# An antibody Fv against competence protein ComE

The target was competence protein ComE from Betaproteobacteria, or possibly one domain of it.

Target sequence: MFKLSWLRRTLIGLSCWVICAAASALDINQANEAELDSLKGMGPALSRHVLKARAEEDFKSWADLLQRVSGMGPGKAKQFSAQGLTVNGQTFPEAREPKHHGQQRP

Starting Fv: VH: QVQLVQSGAEVKKPGASVKVSCKAFGYTDTWYYIHWVRQAPGQGLEWVGWILPYDGDTNYAQKFQGRVTMTRDTSISTAYMELSRLRSDDTAVYYCARRLPGSSHRFIWGQGTMVTVSS VL: DIQMTQSPSSVSASVGDRVTIACRASESVSDYLNWYQQRPGKAPQLLIYAADKLESGVPSRFSGSGSGTDFTLTINSLQPEDFATYYCQQLRGVKWTFGGGTKLEIK

The two are predicted to dock like this:
């Protein structure tokens, strides 16, 4: 009865939140190889390069990650951050574009 | 969590070799260096080197170049340090250590392995 | 290789005293500096990490300070259980170096 209806509405609201929350479950400094490989766009060469760099020192920031990992550019960083990858709990800083551009899409 | 358990005490004669093992429990990730550190009786701590279990890459302190060999067997989550041409001043406790995930500075340490070199 | 000079090599102090121990690096190690406490017959235990951060469970009477080349461990209001040897460690990059140690003797 009402619990099922509540569950459906919770899931719809949670699917917006779950997209953000499920995307935010993985930190670069704690991820294992299988978790990194689960990210779309993360090939084995890139994940191993990440892990090799992390073996020397954890990443201090997204800027540090991009500097130390060849093949990790801003486009890939944005893509992985949208999938929930964080560096020390932080999402990738987006380029400063007004979010009003998305409002132009009816 | 990860726990590092080392092999038991060894007694060796000068000129022999010793191989110390360091087995990780709860350890599933080969992308963390295993560091080795020794401490002679009454002396300070001395870094010997590291191995990366993923590919077997190593880095040795200059003092040990040519006498130390670090290896691993990832199928049993175990790293090894072998020291050859032993002398009495190699008598020490040998520790392994591994970095904790999500930390740049924090390590877990094995319990230590006493190696005694005497005639 | 980065060399660590630790001083003094030993110190005698009474319960309640304030004790300071210094480490100097031969080149900058930024904040990649740890302090360890080692009690007789025991393995070293992490006390301070990243120059000034207390490891979990370490009493607040311990503090670390410094960056770059000059670092200090301070023990305020010395307790009998603080009888131990203290080591600094630099871990900048892939190679480690330890200070020579400071033996703290309680009078």
């Amino acid at each position: 009865m009402f619990k099922l209806s509540w569950l459906r509405r919770t899931l719809i609201g949670l699917s917006c939140w779950v997209i953000c929350a499920a995307a935010s479950a993985l930190d670069i400094n704690q991820a294992n190889e299988a978790e990194l490989d689960s990210l779309k766009g993360m090939g084995p060469a890139l994940s191993r390069h990440v892990l090799k760099a992390r073996a020397e020192e954890d990443f201090k920031s997204w800027a540090d990650l991009l500097q130390r990992v060849s093949g990790m550019g801003p486009g890939k960083a944005k893509q992985f951050s949208a999938q929930g990858l964080t560096v020390n709990g932080q999402t990738f800083p987006e380029a400063r574009e007004p979010k009003h551009h998305g409002q132009q899409r009816p | 969590q990860v726990q590092l358990v080392q092999s038991g005490a060894e007694v060796k004669k000068p000129g022999a070799s010793v191989k110390v093992s360091c087995k990780a429990f709860g350890y599933t990730d080969t992308w963390y260096y295993i560091h080795w550190v020794r401490q002679a009786p009454g002396q300070g701590l001395e870094w010997v080197g590291w191995i990366l279990p993923y590919d077997g890459d190593t880095n040795y302190a200059q003092k040990f170049q040519g006498r130390v060999t670090m290896t691993r067997d990832t199928s049993i989550s175990t790293a090894y340090m072998e020291l050859s041409r032993l002398r009495s001043d190699d008598t020490a406790v040998y520790y392994c250590a591994r970095r904790l995930p999500g930390s740049s500075h924090r390590f877990i340490w094995g319990q230590g392995t006493m190696v005694t070199v005497s005639s | 290789d980065i060399q660590m000079t630790q001083s003094p090599s030993s110190v005698s102090a009474s319960v309640g005293d304030r004790v300071t121990i210094a480490c100097r690096a031969s080149e900058s190690v930024s904040d990649y500096l740890n302090w360890y406490q080692q009690r007789p017959g025991k393995a070293p235990q992490l006390l301070i990490y990243a120059a000034d951060k207390l490891e979990s469970g370490v009493p607040s009477r311990f503090s670390g300070s410094g960056s770059g080349t000059d670092f200090t461990l301070t023990i305020n209001s010395l307790q009998p259980e603080d009888f131990a040897t203290y080591y600094c460690q630099q871990l900048r990059g892939v190679k480690w170096t330890f200070g020579g140690g400071t033996k703290l003797e309680i009078k």

The site comprised two largely polar stretches of helix and loop, Asn29 to Glu33 and Arg48 to Lys60. Binder residues carry the prefix H: (heavy chain) or L: (light chain), and target residues have none. Numbering is sequential along each chain.

All structures and outcomes here were predicted by computation, not measured. Each mutant was compared with the parent sequence, the best design at that point, and edits were carried forward only where stated.

## 1. H:Trp31→Tyr

H:Trp31, in CDR-H1, hydrogen-bonded to Glu33 and lay against Arg48, Leu51 and Lys52. Once tyrosine replaced it, the binder was predicted to hold the target more loosely. The mutant could not be placed reliably, so it was unclear which contacts the smaller ring kept.

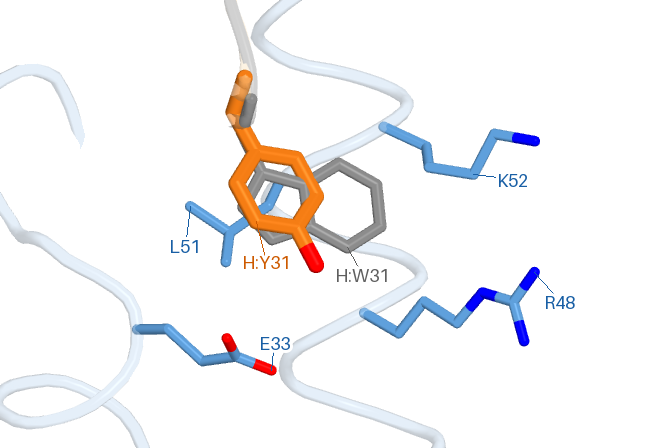
H:Trp31→Tyr, with the old side chain in gray, the new one in orange, and target residues Glu33, Arg48, Leu51 and Lys52 in blue. Dashes in these pictures mark polar contacts in a single prediction; the text counts only contacts that most of the models share.

## 2. H:Trp31→Met

Methionine offered a flexible, nonpolar chain in place of the same indole and its bond to Glu33. Relative to the parent sequence, the edit was predicted to strongly disfavor complex formation. No dependable pose emerged, but hydrophobicity alone seemed insufficient here.

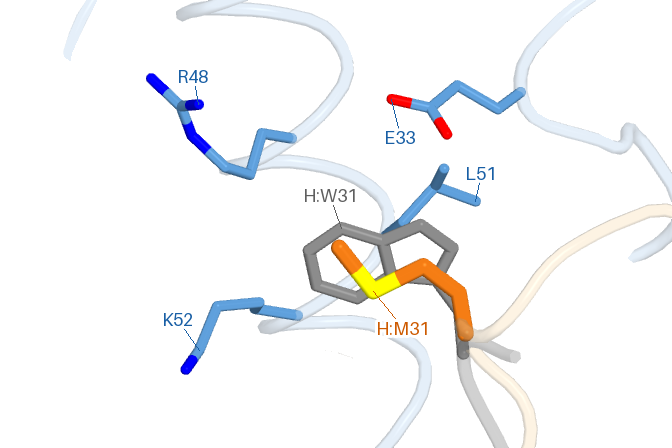
H:Trp31→Met beside target residues Glu33, Arg48, Leu51 and Lys52.

## 3. L:Val94→Asn

L:Val94, in CDR-L3, rested against Glu56. The asparagine mutant bound the target better, according to the prediction, and became the parent sequence. L:Asn94 hydrogen-bonded to the backbone of Glu56, and H:Tyr33 also gained a hydrogen bond to that residue. The amide probably satisfied a polar backbone group that valine could not.

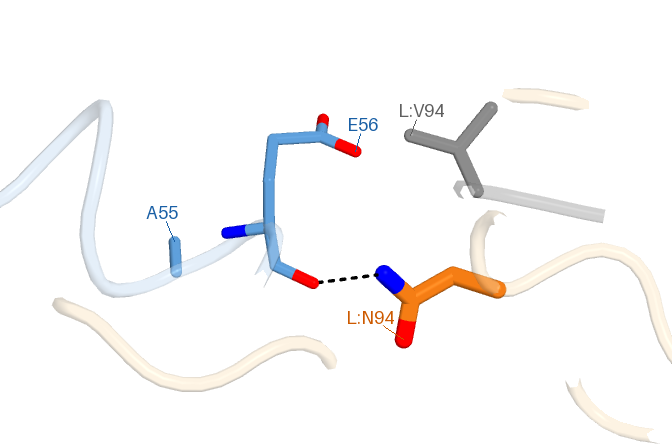
L:Val94→Asn beside target residues Ala55 and Glu56.

## 4. H:Trp31→Ser

Serine removed the large ring that spanned Glu33, Arg48, Leu51 and Lys52. The edit appeared to have little effect on predicted binding. H:Ser31 touched Leu51 and hydrogen-bonded to Arg54. Nearby, H:Leu52 shifted from Lys52 to Ala55, while H:Tyr54 lost its hydrogen bond to Arg48 and settled against Glu33 and Leu51. The new bond and repacking may have offset the missing indole.

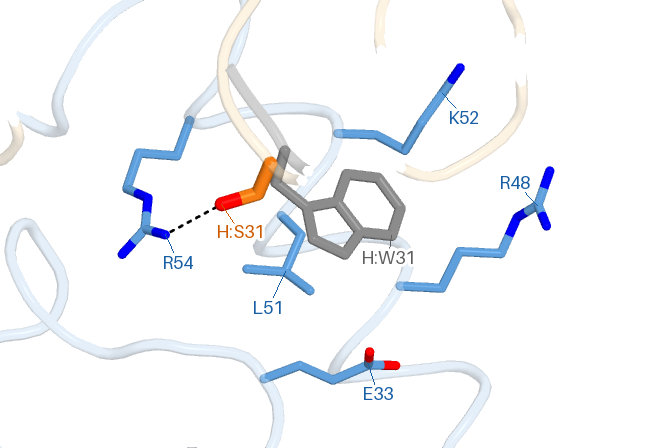
H:Trp31→Ser among target residues Glu33, Arg48, Leu51, Lys52 and Arg54.

## 5. H:Tyr33→Phe

H:Tyr33, in CDR-H1, sat against Ala55 and Glu56 and hydrogen-bonded to the latter. Following the change to phenylalanine, the modelled complex showed essentially unchanged binding. The ring kept its packing without the hydrogen bond, and L:Tyr32 gained a hydrogen bond to Lys60. The hydroxyl therefore seemed dispensable.

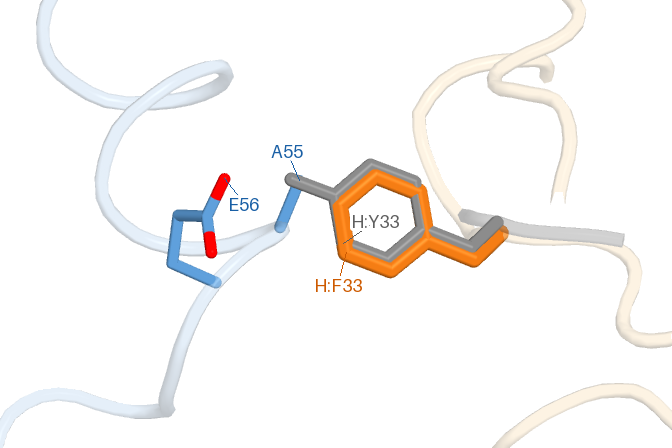
H:Tyr33→Phe beside target residues Ala55 and Glu56.

## 6. H:Tyr54→Leu

H:Tyr54, in CDR-H2, leaned on Arg48 and hydrogen-bonded to it. With leucine there, the binder was expected to bind far less avidly. Its placement on the target was uncertain. A branched, wholly nonpolar side chain may have been a poor neighbor for the charged Arg48 and Glu33.

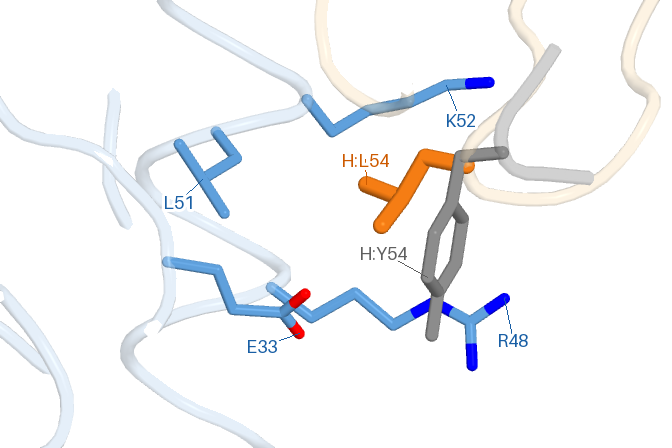
H:Tyr54→Leu near target residues Glu33, Arg48, Leu51 and Lys52.

## 7. L:Asn94→His

L:Asn94 held a hydrogen bond to the Glu56 backbone. Once histidine took its place, the binder was predicted to bind much more loosely. L:His94 lay against Glu56 without that bond. Since valine had also lacked it, the result suggested that this position rewarded a polar group of suitable reach and orientation.

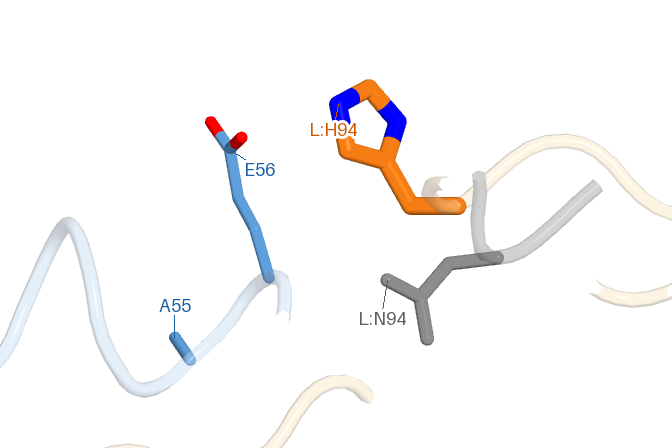
L:Asn94→His beside target residues Ala55 and Glu56.

## 8. H:Tyr32→Asp

H:Tyr32, in CDR-H1, only grazed Asn29 and Arg54 at this stage. Relative to the parent sequence, aspartate was computed to strongly disfavor complex formation. No trustworthy pose resulted, and such faint contacts did not explain the loss. The ring may have supported the binder's own loops.

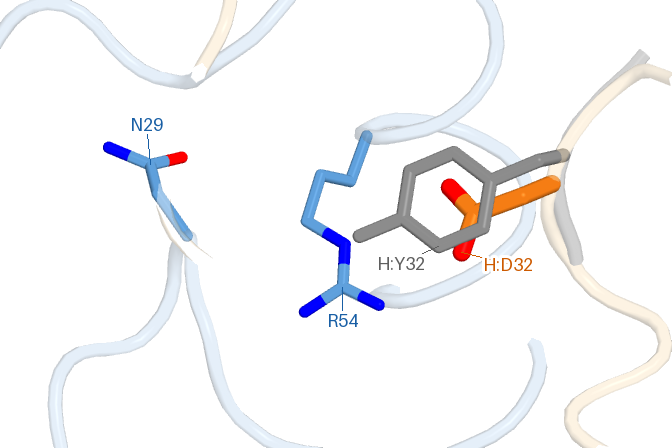
H:Tyr32→Asp near target residues Asn29 and Arg54.

## 9. H:Pro101→Phe

H:Pro101, in CDR-H3, brushed Asn29 and Gln30. The phenylalanine mutant bound far worse in the prediction. Its binding geometry was unresolved, but the bulky ring may have crowded this target loop or distorted CDR-H3.

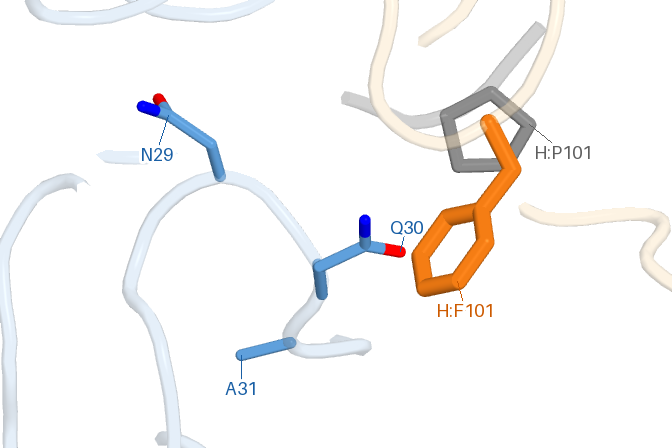
H:Pro101→Phe, overlaid on the parent's pose, near target residues Asn29, Gln30 and Ala31.

## 10. H:Leu52→Phe

H:Leu52, in CDR-H2, rested against Lys52. Phenylalanine appeared to impair modelled binding. The ring reached both Lys52 and Ala55, H:Trp31 added packing against Glu33, and L:Asn94 gained a hydrogen bond to Glu56. However, H:Asp57 lost its salt bridge to Lys52, which may have outweighed those gains.

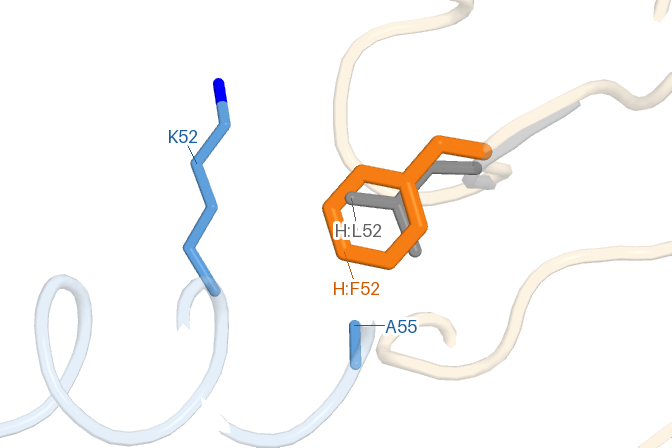
H:Leu52→Phe beside target residues Lys52 and Ala55.

## 11. H:Ser103→Tyr

H:Ser103, in CDR-H3, hydrogen-bonded through its backbone to Asp58. Following the change to tyrosine, the complex showed weaker predicted binding. H:Tyr103 scarcely reached Asp58. A backbone bond depends on local loop shape, which the larger side chain probably disturbed.

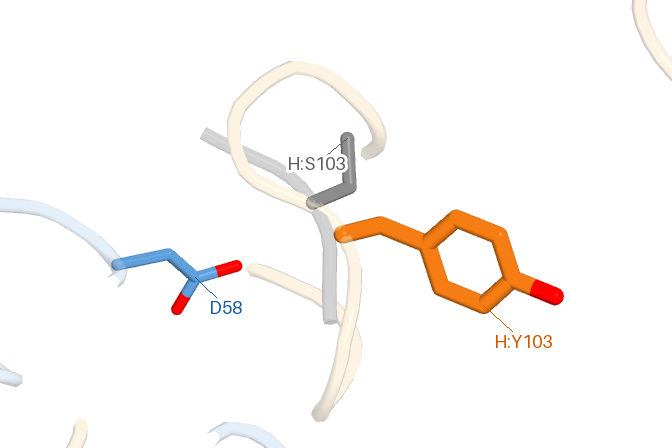
H:Ser103→Tyr near target residue Asp58.

## 12. H:Trp31→Asp

This edit put a negative charge where the indole had met Glu33, Arg48, Leu51 and Lys52. With aspartate, the binder was expected to bind much less avidly. No reliable arrangement was found. Repulsion from Glu33, or the cost of burying a charge beside Leu51, could explain why it fared differently from small, neutral serine.

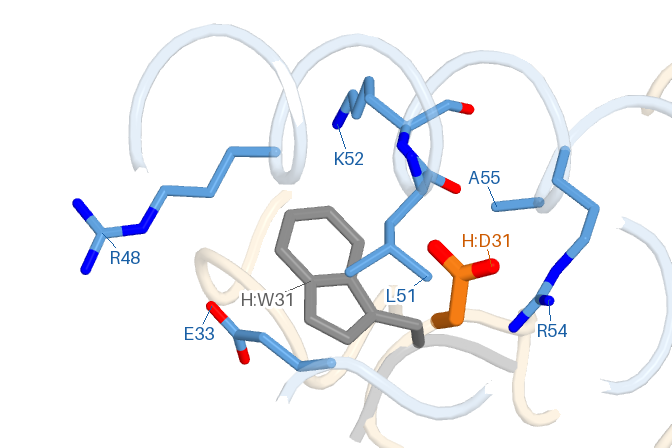
H:Trp31→Asp, overlaid on the parent's pose, among target residues Glu33, Arg48, Leu51, Lys52, Arg54 and Ala55.

## 13. L:Gly93→His

L:Gly93, in CDR-L3, had no persistent contact with the target. Once histidine was introduced, the binder was predicted to bind much as before. L:His93 only skimmed Glu56, suggesting a peripheral position with room for a side chain but little to gain from this one.

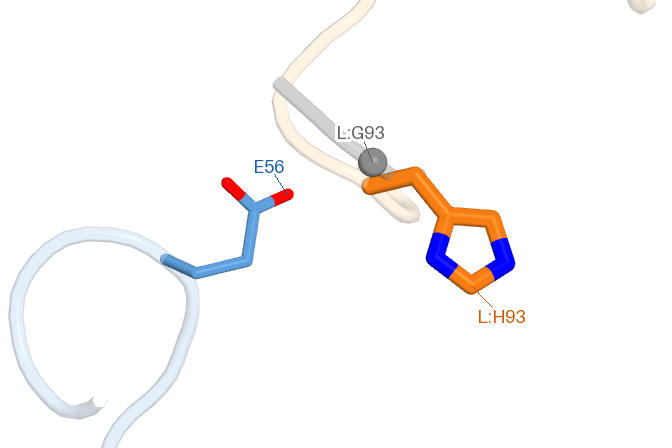
L:Gly93→His near target residue Glu56.

## 14. H:Ser104→Tyr

H:Ser104, in CDR-H3, hydrogen-bonded to the Asp58 backbone. Relative to the parent sequence, tyrosine seemed to leave predicted complex formation about the same. The ring lay against Lys60 instead, and L:Tyr32 gained a hydrogen bond to that lysine. These contacts probably compensated for the lost bond.

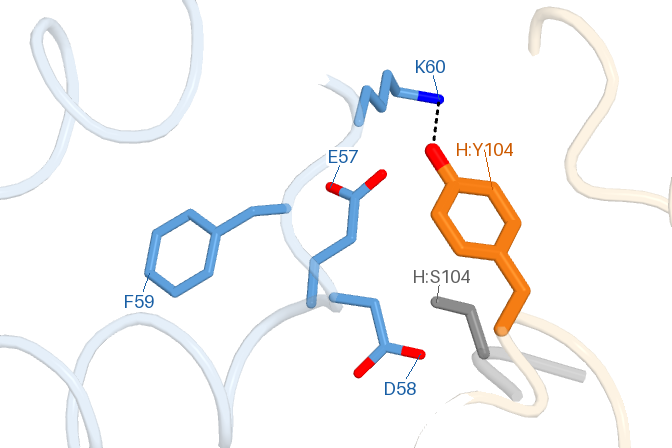
H:Ser104→Tyr beside target residues Glu57, Asp58, Phe59 and Lys60.

## 15. H:Tyr54→Ser

Serine replaced the tyrosine that packed and hydrogen-bonded with Arg48. The mutant bound better, as computed, and became the parent sequence. H:Ser54 made no lasting target contact, but H:Asp29 formed a salt bridge with Arg54 and H:Leu52 reached Ala55. A small polar residue may have let the neighboring loops settle more favorably while staying hydrated, as leucine could not.

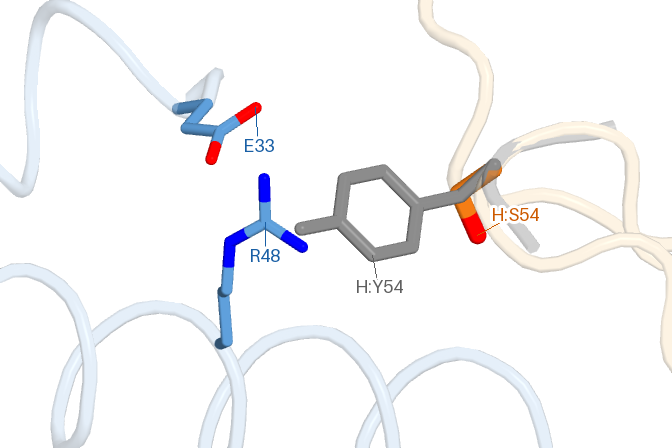
H:Tyr54→Ser near target residues Glu33 and Arg48.

## 16. H:Tyr33→Ala

Alanine removed both the ring covering Ala55 and Glu56 and the hydroxyl bonded to Glu56. The edit appeared to severely impair predicted binding. H:Ala33 had no consistent target contact. The H:Asp29 salt bridge disappeared, as did the hydrogen bonds from H:Ser103 to Asp58 and L:Asn94 to Glu56, while H:Arg99 came close to the similarly charged Arg54. Given that phenylalanine was tolerated, the ring probably braced the wider interface.

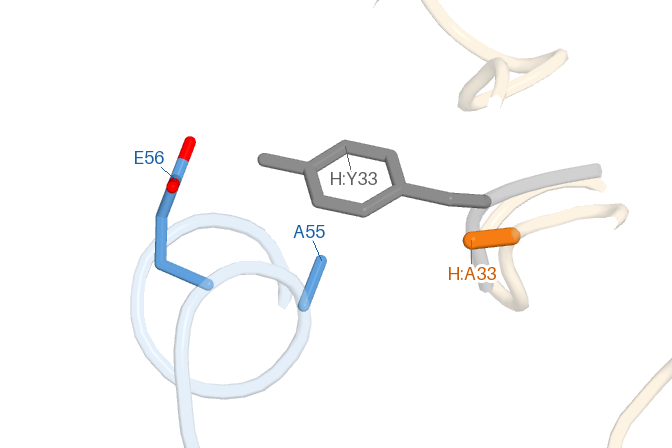
H:Tyr33→Ala near target residues Ala55 and Glu56.

## 17. H:Pro101→Val

H:Pro101 now made only glancing contact with Asn29. Following the change to valine, the modelled complex showed improved binding, and the edit entered the parent sequence. H:Val101 nestled against Gln30, although the H:Asp29 salt bridge to Arg54 was lost. Valine may have suited a space too small for phenylalanine, which had been tried in an earlier parent sequence.

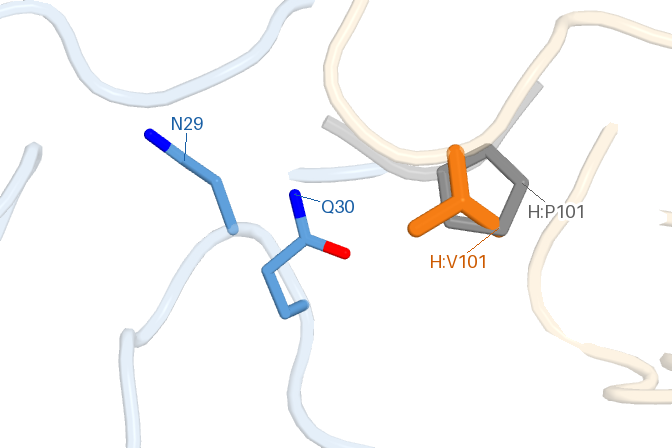
H:Pro101→Val beside target residues Asn29 and Gln30.

## 18. H:Arg99→Phe

H:Arg99, in CDR-H3, formed a salt bridge with Asp58 and a hydrogen bond to the Arg54 backbone. With phenylalanine, the binder was expected to bind far less avidly. H:Phe99 found no stable partner, H:Leu52 lost contact with Ala55, and L:Asn94 lost its bond to the Glu56 backbone. Arginine's charge and hydrogen-bond donors probably anchored this region.

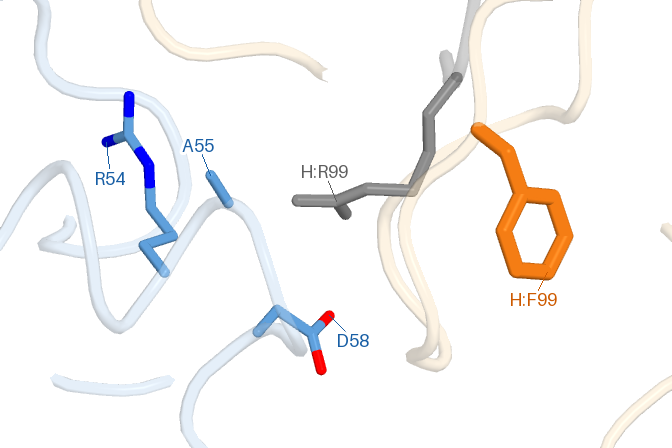
H:Arg99→Phe near target residues Arg54, Ala55 and Asp58.

## The resulting design

The best design combined L:Val94→Asn, H:Tyr54→Ser and H:Pro101→Val. It was predicted to bind far better than the starting Fv, with a confidently modelled interface.

Final Fv: VH: QVQLVQSGAEVKKPGASVKVSCKAFGYTDTWYYIHWVRQAPGQGLEWVGWILPSDGDTNYAQKFQGRVTMTRDTSISTAYMELSRLRSDDTAVYYCARRLVGSSHRFIWGQGTMVTVSS VL: DIQMTQSPSSVSASVGDRVTIACRASESVSDYLNWYQQRPGKAPQLLIYAADKLESGVPSRFSGSGSGTDFTLTINSLQPEDFATYYCQQLRGNKWTFGGGTKLEIK

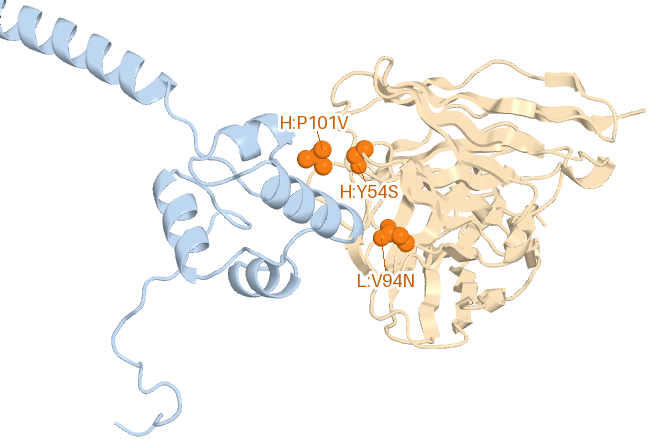
The whole final complex, with the target in pale blue, the binder in pale orange, and the side chains changed from the start as orange spheres.

## What ComE wanted from a binder

The predictions favored a close fit along Arg54 to Asp58: an aromatic ring at H:33 over Ala55 and Glu56, arginine at H:99 opposite Asp58, and asparagine at L:94 bonded to the Glu56 backbone. At Lys52, they favored H:Leu52 alongside salt bridges from H:Asp55 and H:Asp57, though neither aspartate was itself varied.

Around this core, compact side chains were preferred, with serine at H:54 and H:103 and valine at H:101. H:31 accepted tryptophan or serine through different contacts, but tyrosine, methionine and aspartate were disfavored, so size alone was no guide. Histidine at L:93 and tyrosine at H:104 were tolerated without benefit.

The predictions argued against large aromatics at H:52, H:99, H:101 and H:103, leucine at H:54, histidine at L:94, aspartate at H:32, and removal of the ring at H:33.